Q: An aspartate juts from a helix of the target, a DUF4242 domain-containing protein from Rhodohalobacter sp. SW132, into a cluster of light-chain side chains on an antibody Fv.

The target is: MPIYLPLKQYSNKKVPQNPKIYVMPKFVIERDLPGIHALNERDKKAAALNSYRAAKEIGPEIHWIHSYISKDKSHCVYVADNIDLVRKHADHADAPITNIFEIDYVLEITSSEGA

The starting Fv is: VH: QVQLTESGPGLVAPSQSLSITCTVSGFSLTAYNVHWVRQPPGKGLEWLVVIYMLGRTYYNSALKSRLSISKDNSKSQVFLKMNSLQTDDTAMYYCARMSFPEYWGQGTTLTVSS VL: DIELTQSPATLSVTPGDSVSLSCRASQSVEDYLHWYQQKSHESPRLLIKYASTRVSGIPSRFSGSGSGTDFTLSINSVETEDFGMYFCQQSKQLPRTFGGGTKLEIK

The two are predicted to dock like this:
């Protein structure tokens, strides 16, 4: 199910052709971060706080959702009005970008319901 | 309270090596990156290097052959080393945390003179 | 490397004057351009981030504009505490680079 957000102060943005519900685009930042899997709990909390602060500083047009951490990589998930806000989030957090891409859809078990 | 403090030798002869220490408090070096920036007297700022929270480094390519950066997370210290010093390495040296909000140290002066 | 060129090198003004400082990038930095103030014997202080966003606590007389390669810092009605050096800095790519600075001095 897509994330539904109320239509807000989007006056400078292209209005969707069917504006009943505006669904913010979703993005992933992939980061090469050798050793990231071994962070202790204190440093995980600090990293999360840094990500949260960066999003709050930009404003309501971007939300950090969560991050998936593997051995030497992170995949950080955002919803945002556009990709430029996601790049700004990374710059506010002083965090590298290896790749960044938009998610067209999420395929999950609930996608099979109603068939 | 976040604070960064640089300390170094002050005066060094040409061709010798420099070691400057950035001591941090109020945050963990395993959770934040630290940058080094220098400023020659009366001149602009030159970015030197970053050490990431996990130890990866990126150097300004113009200085890479002479710079190294390391840190001791348990002592909250970052070490900047520079070899083959010349008189034009004379500058104020700053360490900074450049995630939001941004914090800079007060700087330490290095003079390279015979 | 992205070169930032600031002009003029020096502005001599009387308190109450309004001024504009220019920063030009050698290639597009989009809006990844930031402005710093540096007073004598102090570390840099971030004033404006991303071309036009004033950092919390910075007086409203400071404003920034521009995108791409051409940027302006404006100070409306200069106050005595505003005298000092002003630098632009880009974060579009590594290495981060700074302009050569504009000195704002009392006439």
């Amino acid at each position: 199910m897509p994330i539904y957000l109320p239509l807000k102060q989007y006056s400078n943005k292209k209005v969707p052709q069917n504006p009943k519900i505006y669904v913010m685009p979703k993005f992933v930042i992939e980061r090469d971060l050798p050793g990231i899997h071994a962070l202790n709990e204190r440093d995980k909390k600090a990293a999360a706080l840094n990500s949260y602060r960066a999003a709050k500083e930009i404003g309501p047009e971007i939300h950090w959702i969560h991050s998936y951490i593997s051995k030497d990589k992170s995949h950080c998930v955002y919803v945002a009005d556009n990709i430029d806000l996601v790049r700004k989030h990374a710059d506010h957090a002083d965090a590298p970008i290896t790749n960044i891409f938009e998610i067209d859809y999420v395929l999950e078990i609930t996608s099979s319901e109603g068939a | 309270q976040v604070q960064l403090t640089e300390s170094g030798p002050g005066l060094v002869a040409p061709s010798q090596s420099l070691s400057i220490t950035c001591t941090v408090s109020g945050f963990s070096l395993t959770a934040y990156n630290v940058h080094w920036v220098r400023q020659p007297p009366g001149k602009g700022l030159e970015w030197l290097v970053v050490i990431y929270m996990l130890g990866r480094t990126y150097y300004n390519s113009a200085l890479k052959s002479r710079l190294s950066i390391s840190k001791d997370n348990s002592k909250s210290q970052v070490f900047l080393k520079m070899n083959s010093l010349q008189t034009d390495d004379t500058a104020m040296y700053y360490c900074a945390r450049m995630s939001f909000p941004e914090y800079w140290g007060q700087g330490t002066t290095l003079t390279v003179s015979s | 490397d992205i070169e930032l060129t600031q002009s003029p090198a020096t502005l001599s003004v009387t308190p109450g004057d309004s001024v504009s400082l220019s920063c030009r990038a050698s290639q597009s930095v989009e809006d990844y351009l930031h402005w710093y103030q540096q007073k004598s014997h102090e570390s840099p202080r971030l004033l404006i981030k991303y071309a036009s966003t004033r950092v919390s606590g910075i007086p409203s007389r400071f404003s920034g504009s521009g995108s791409g390669t051409d940027f302006t810092l404006s100070i409306n009605s200069v106050e005595t505490e505003d005298f000092g050096m002003y630098f632009c800095q880009q974060s579009k790519q590594l290495p981060r680079t700074f302009g050569g600075g504009t000195k704002l001095e009392i006439k």

How should I read the variants?

A: Structures and effects on binding are all predictions, and they may be mistaken. Each variant is compared with the parent, the best design so far. HC and LC mark the antibody's heavy and light chains, each numbered sequentially. Your aspartate is target D91.

Q: What does HC M98Q do in CDR-H3?

A: Predicted affinity falls. Methionine only grazes target H92 and D94, while glutamine rests against D94 and hydrogen-bonds to target N50 and the A93 backbone. However, HC F100 loses its backbone bond to target H92, so disturbance to the loop may outweigh the gains here. The parent stays.

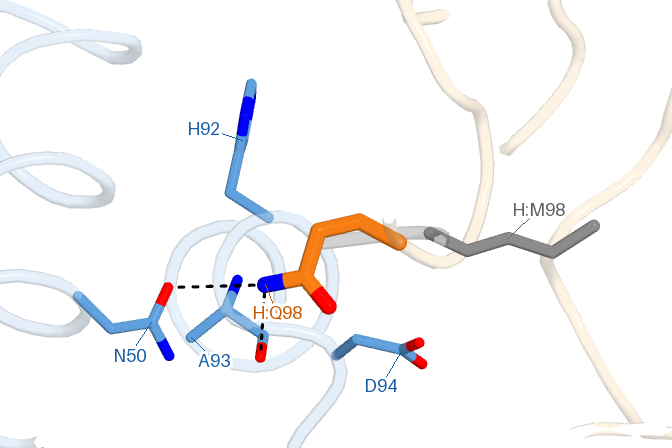
HC M98Q is shown with the old side chain in gray, the new in orange, and target N50, H92, A93 and D94 in blue. Dashes in these pictures mark polar contacts in a single prediction; some don't hold up in repeat predictions, and the text doesn't count them.

Q: And LC Y50F in CDR-L2?

A: It lowers predicted affinity and is dropped. The ring still lies against target K88 and D91, but the hydrogen bonds to D91 and H92 leave with the hydroxyl, and LC Y32 loses contacts too. In this parent, the hydroxyl seems to help seat the helix.

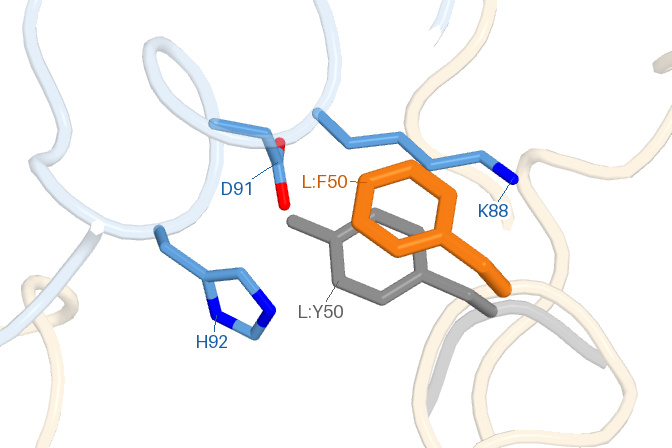
LC Y50F is shown with target K88, D91 and H92.

Q: What about LC S91R in CDR-L3?

A: Predicted affinity rises, making this the new parent. Serine offers target D91 a hydrogen bond. Arginine forms a salt bridge with it, lies against it and bonds to its backbone. A long, positive side chain probably complements this acid better.

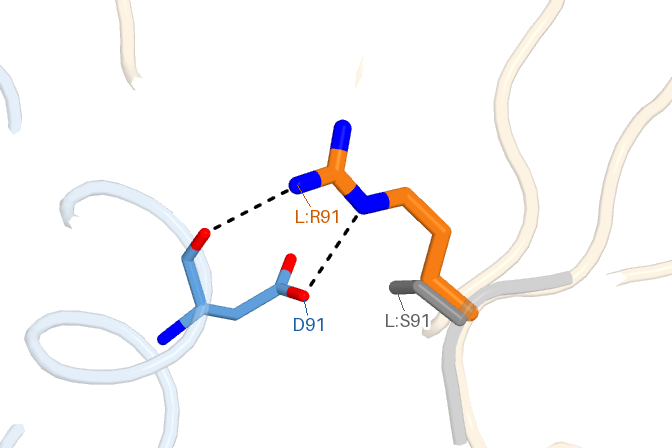
LC S91R is shown with target D91.

Q: How does LC Y50F fare on this parent?

A: Now predicted affinity rises, and the replacement is kept. Phenylalanine gives up the hydrogen bonds to target D91 and H92 but stays against both and against K88. LC R91 loses its backbone bond yet keeps its salt bridge. With arginine pairing the acid, the hydroxyl may be dispensable, which would explain how one replacement goes both ways.

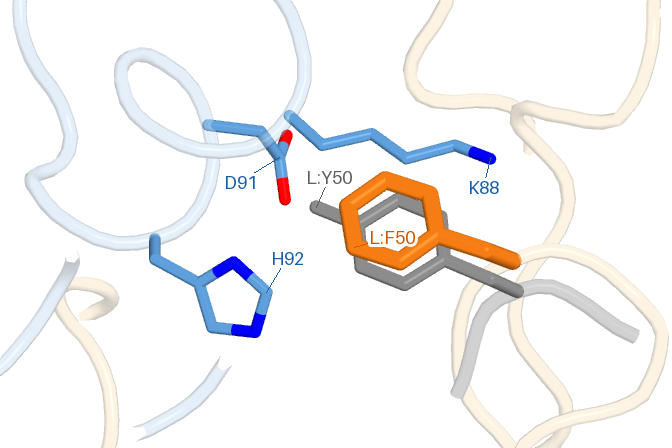
LC Y50F appears beside target K88, D91 and H92.

Q: What if HC N33T comes with LC F50H, R91K and R96G?

A: Predicted affinity falls sharply, and none is kept. In CDR-H1, HC T33 bonds to the backbone of target D94 but no longer to its side chain. LC H50 gains a bond to target D91 and loses contact with H92. LC K91 keeps the salt bridge without arginine's close fit, and LC G96 removes a faint contact with target D91. Any of these losses could contribute.

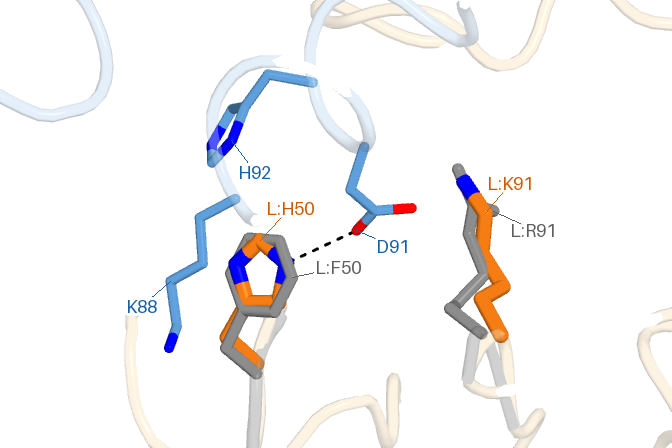
LC F50H and R91K are shown with target K88, D91 and H92.

Q: What comes of LC Y32R in CDR-L1?

A: A large fall in predicted affinity, so the parent stands. Tyrosine hydrogen-bonds to target D84 and lies along R87 and K88. The variant cannot be placed reliably, leaving its contacts unknown, but trading a ring for a positive charge beside basic residues is plausibly costly.

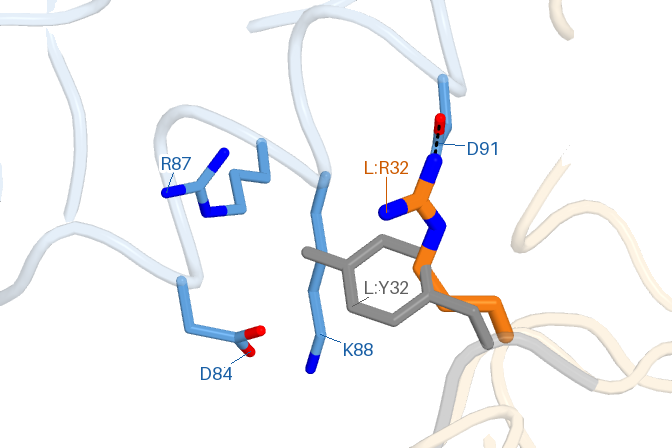
LC Y32R is shown with target D84, R87, K88 and D91.

Q: And HC T30E, L54Y and S99R with LC Y32K?

A: Predicted affinity falls steeply, and the set is discarded. HC R99 gains a salt bridge to target E57 but nears the positive R53, while LC K32 nears target R87. HC E30 loses threonine's bond to target D43. In CDR-H2, HC Y54 trades target L33 and G35 for L39, D43 and A47. The whole binding pose moves, and no single replacement can be blamed.

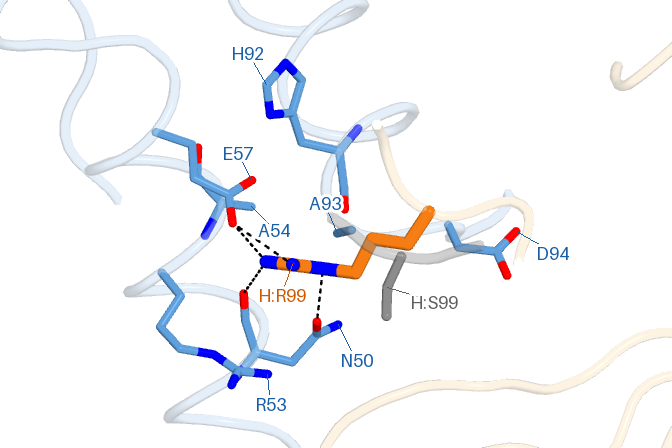
HC S99R is shown with target residues including N50, R53, E57 and H92.

Q: How about HC A31G and S99Y with LC F50Y and R91S?

A: The parent stays, because predicted affinity falls a long way. This undoes both light-chain gains, trims a side chain near target D43 and puts a bulky ring where serine meets target A93. No dependable structure emerges to separate those effects.

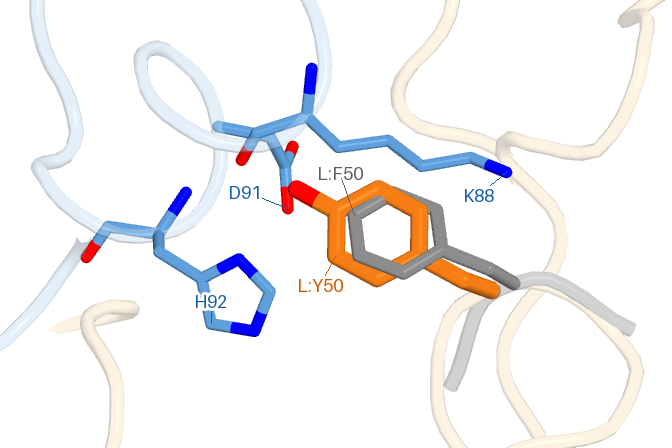
LC F50Y is laid onto the parent's pose beside target K88, D91 and H92.

Q: What does LC Y32P do?

A: Predicted affinity falls sharply, so tyrosine remains. The variant's placement is uncertain, but proline cannot donate tyrosine's bond to target D84 and may distort the loop. Since arginine also fares badly, losing the tyrosine itself is a likely shared cause.

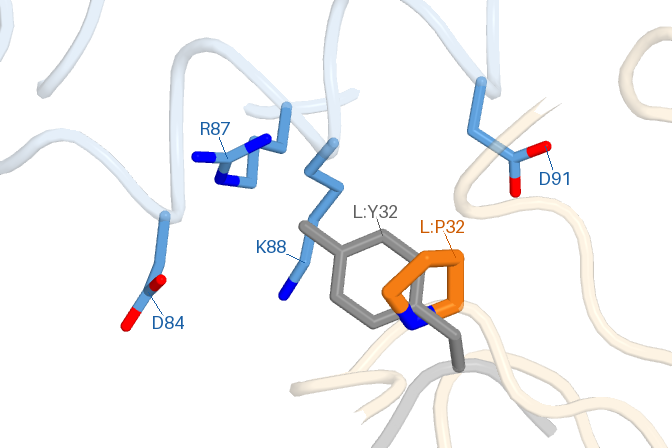
LC Y32P is shown with target D84, R87, K88 and D91.

Q: What happens with HC Y32F, M98Q, F100Y and E102L?

A: Predicted affinity rises, and all four pass into the parent. HC Y100 adds a hydrogen bond to target E57. HC F32 stays against target N50 but loses a bond to R53. HC Q98, like methionine, only brushes target D91 and D94, and HC position 102 has no lasting contact either way. Elsewhere, HC S28 gains a bond to target R42, and HC M53 meets target L39. The credit belongs to the set, even though HC M98Q alone hurts the starting design.

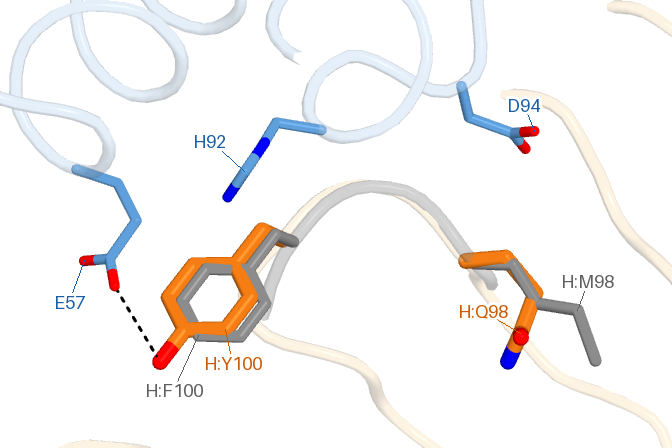
HC F100Y and M98Q are shown with target E57, H92 and D94.

Q: And HC F32V, H35Q, S99L and Y100G?

A: They bring a steep fall in predicted affinity and are left behind. The replaced residues meet target N50, D94, A93, E57 and H92, and three of them lose rings. That may strip away too much surface, though the modelled complex is too uncertain to show it.

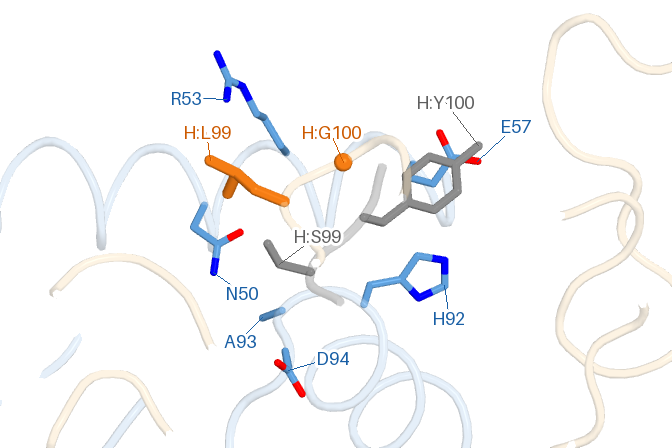
HC S99L and Y100G are laid onto the parent's pose near target N50, E57, H92 and A93.

Q: How does HC A31K fare in CDR-H1?

A: Predicted affinity falls heavily, so alanine stays. Alanine fits against target D43, whereas lysine reaches A46 and approaches the positive R42. HC S28 also loses its bonds to target R42 and D43. Both bulk and repulsion may be at work.

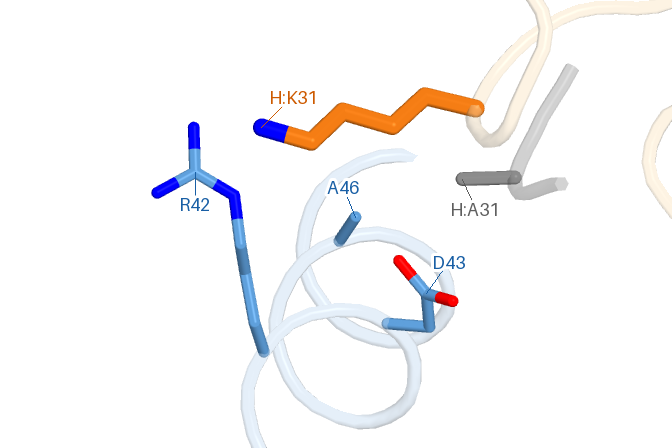
HC A31K is shown with target R42, D43 and A46.

Q: What about LC F50Q?

A: Predicted affinity falls far below that of the parent, which is retained. Glutamine touches target K88 and hydrogen-bonds to D91, but lacks the ring's close fit against D91 and H92. A broad aromatic face appears to matter more here than an added polar bond.

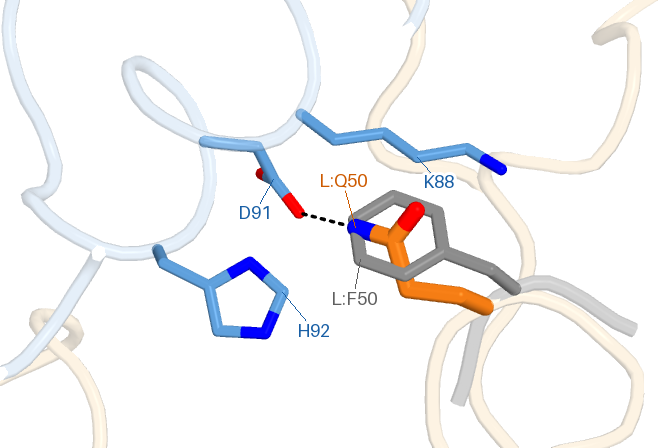
LC F50Q is shown with target K88, D91 and H92.

Q: And HC Y100F?

A: Predicted affinity is about level, and the parent keeps tyrosine. The hydrogen bond to target E57 disappears, while the ring contacts with E57 and H92 and the backbone bond to H92 persist. The hydroxyl therefore seems to add little.

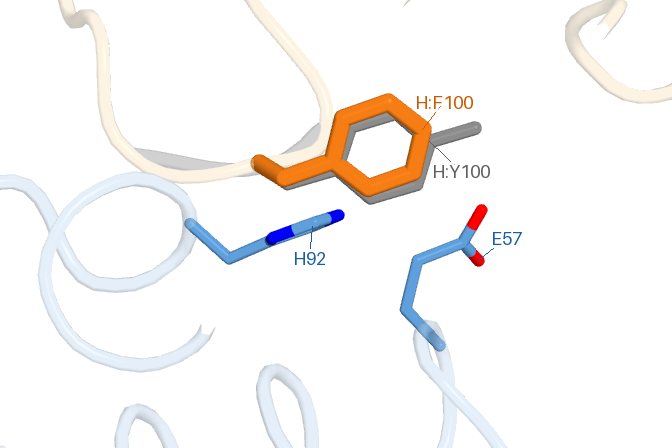
HC Y100F is shown with target E57 and H92.

Q: What do HC R56Q, Q98M and Y100Q do with LC F50Y?

A: Predicted affinity falls sharply, and none carries forward. HC Q100 holds target H92 but loses E57, while HC positions 56 and 98 remain marginal contacts. LC Y50 regains bonds to target D91 and H92. Losing the ring at HC 100 is a plausible cause, but it is not isolated.

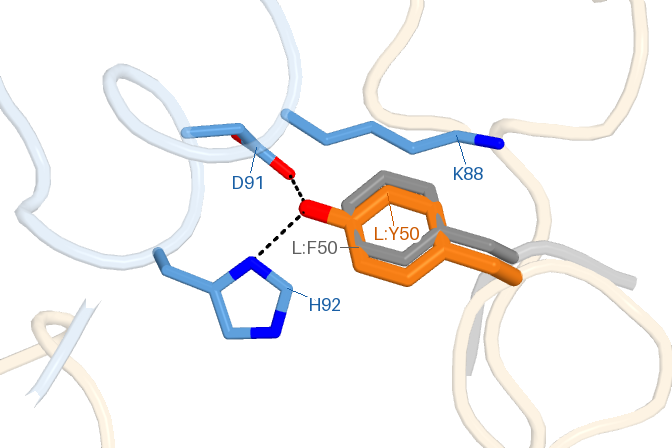
LC F50Y is shown with target K88, D91 and H92.

Q: Which design comes out best?

A: The one carrying LC Y50F and S91R with HC Y32F, M98Q, F100Y and E102L. Its predicted affinity is far above the start's, and its interface is modelled with confidence.

Its sequence is: VH: QVQLTESGPGLVAPSQSLSITCTVSGFSLTAFNVHWVRQPPGKGLEWLVVIYMLGRTYYNSALKSRLSISKDNSKSQVFLKMNSLQTDDTAMYYCARQSYPLYWGQGTTLTVSS VL: DIELTQSPATLSVTPGDSVSLSCRASQSVEDYLHWYQQKSHESPRLLIKFASTRVSGIPSRFSGSGSGTDFTLSINSVETEDFGMYFCQQRKQLPRTFGGGTKLEIK

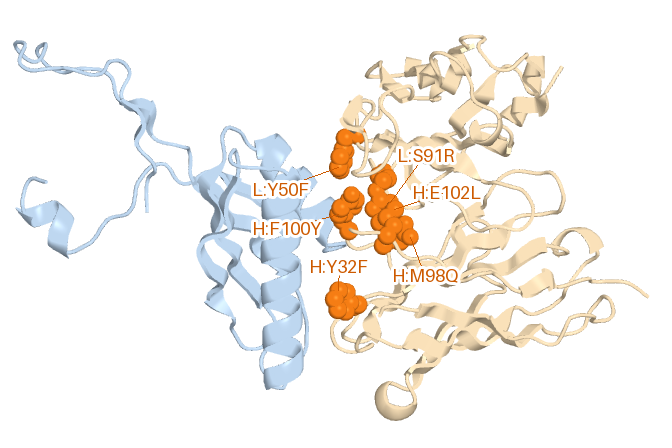
The final complex shows the target in pale blue and the antibody in pale orange, with side chains that differ from the start as orange spheres.

Q: So what does this target want from a binder?

A: The predictions favor arginine at LC 91 to pair with target D91, and aromatic rings along the same helix. That means tyrosine at LC 32 by target D84 and K88, phenylalanine at LC 50 once the arginine is present, and either ring at HC 100 against target H92 and E57. The favored designs also keep polar HC N33 and H35 on target D94, HC S28 and T30 on target D43, and hydrophobic HC L54 against the target loop around I36.

They disfavor removing those rings, or placing long positive side chains at HC 31 or LC 32, where the target's acids have basic neighbors. An extra hydrogen bond alone is a poor guide to predicted affinity.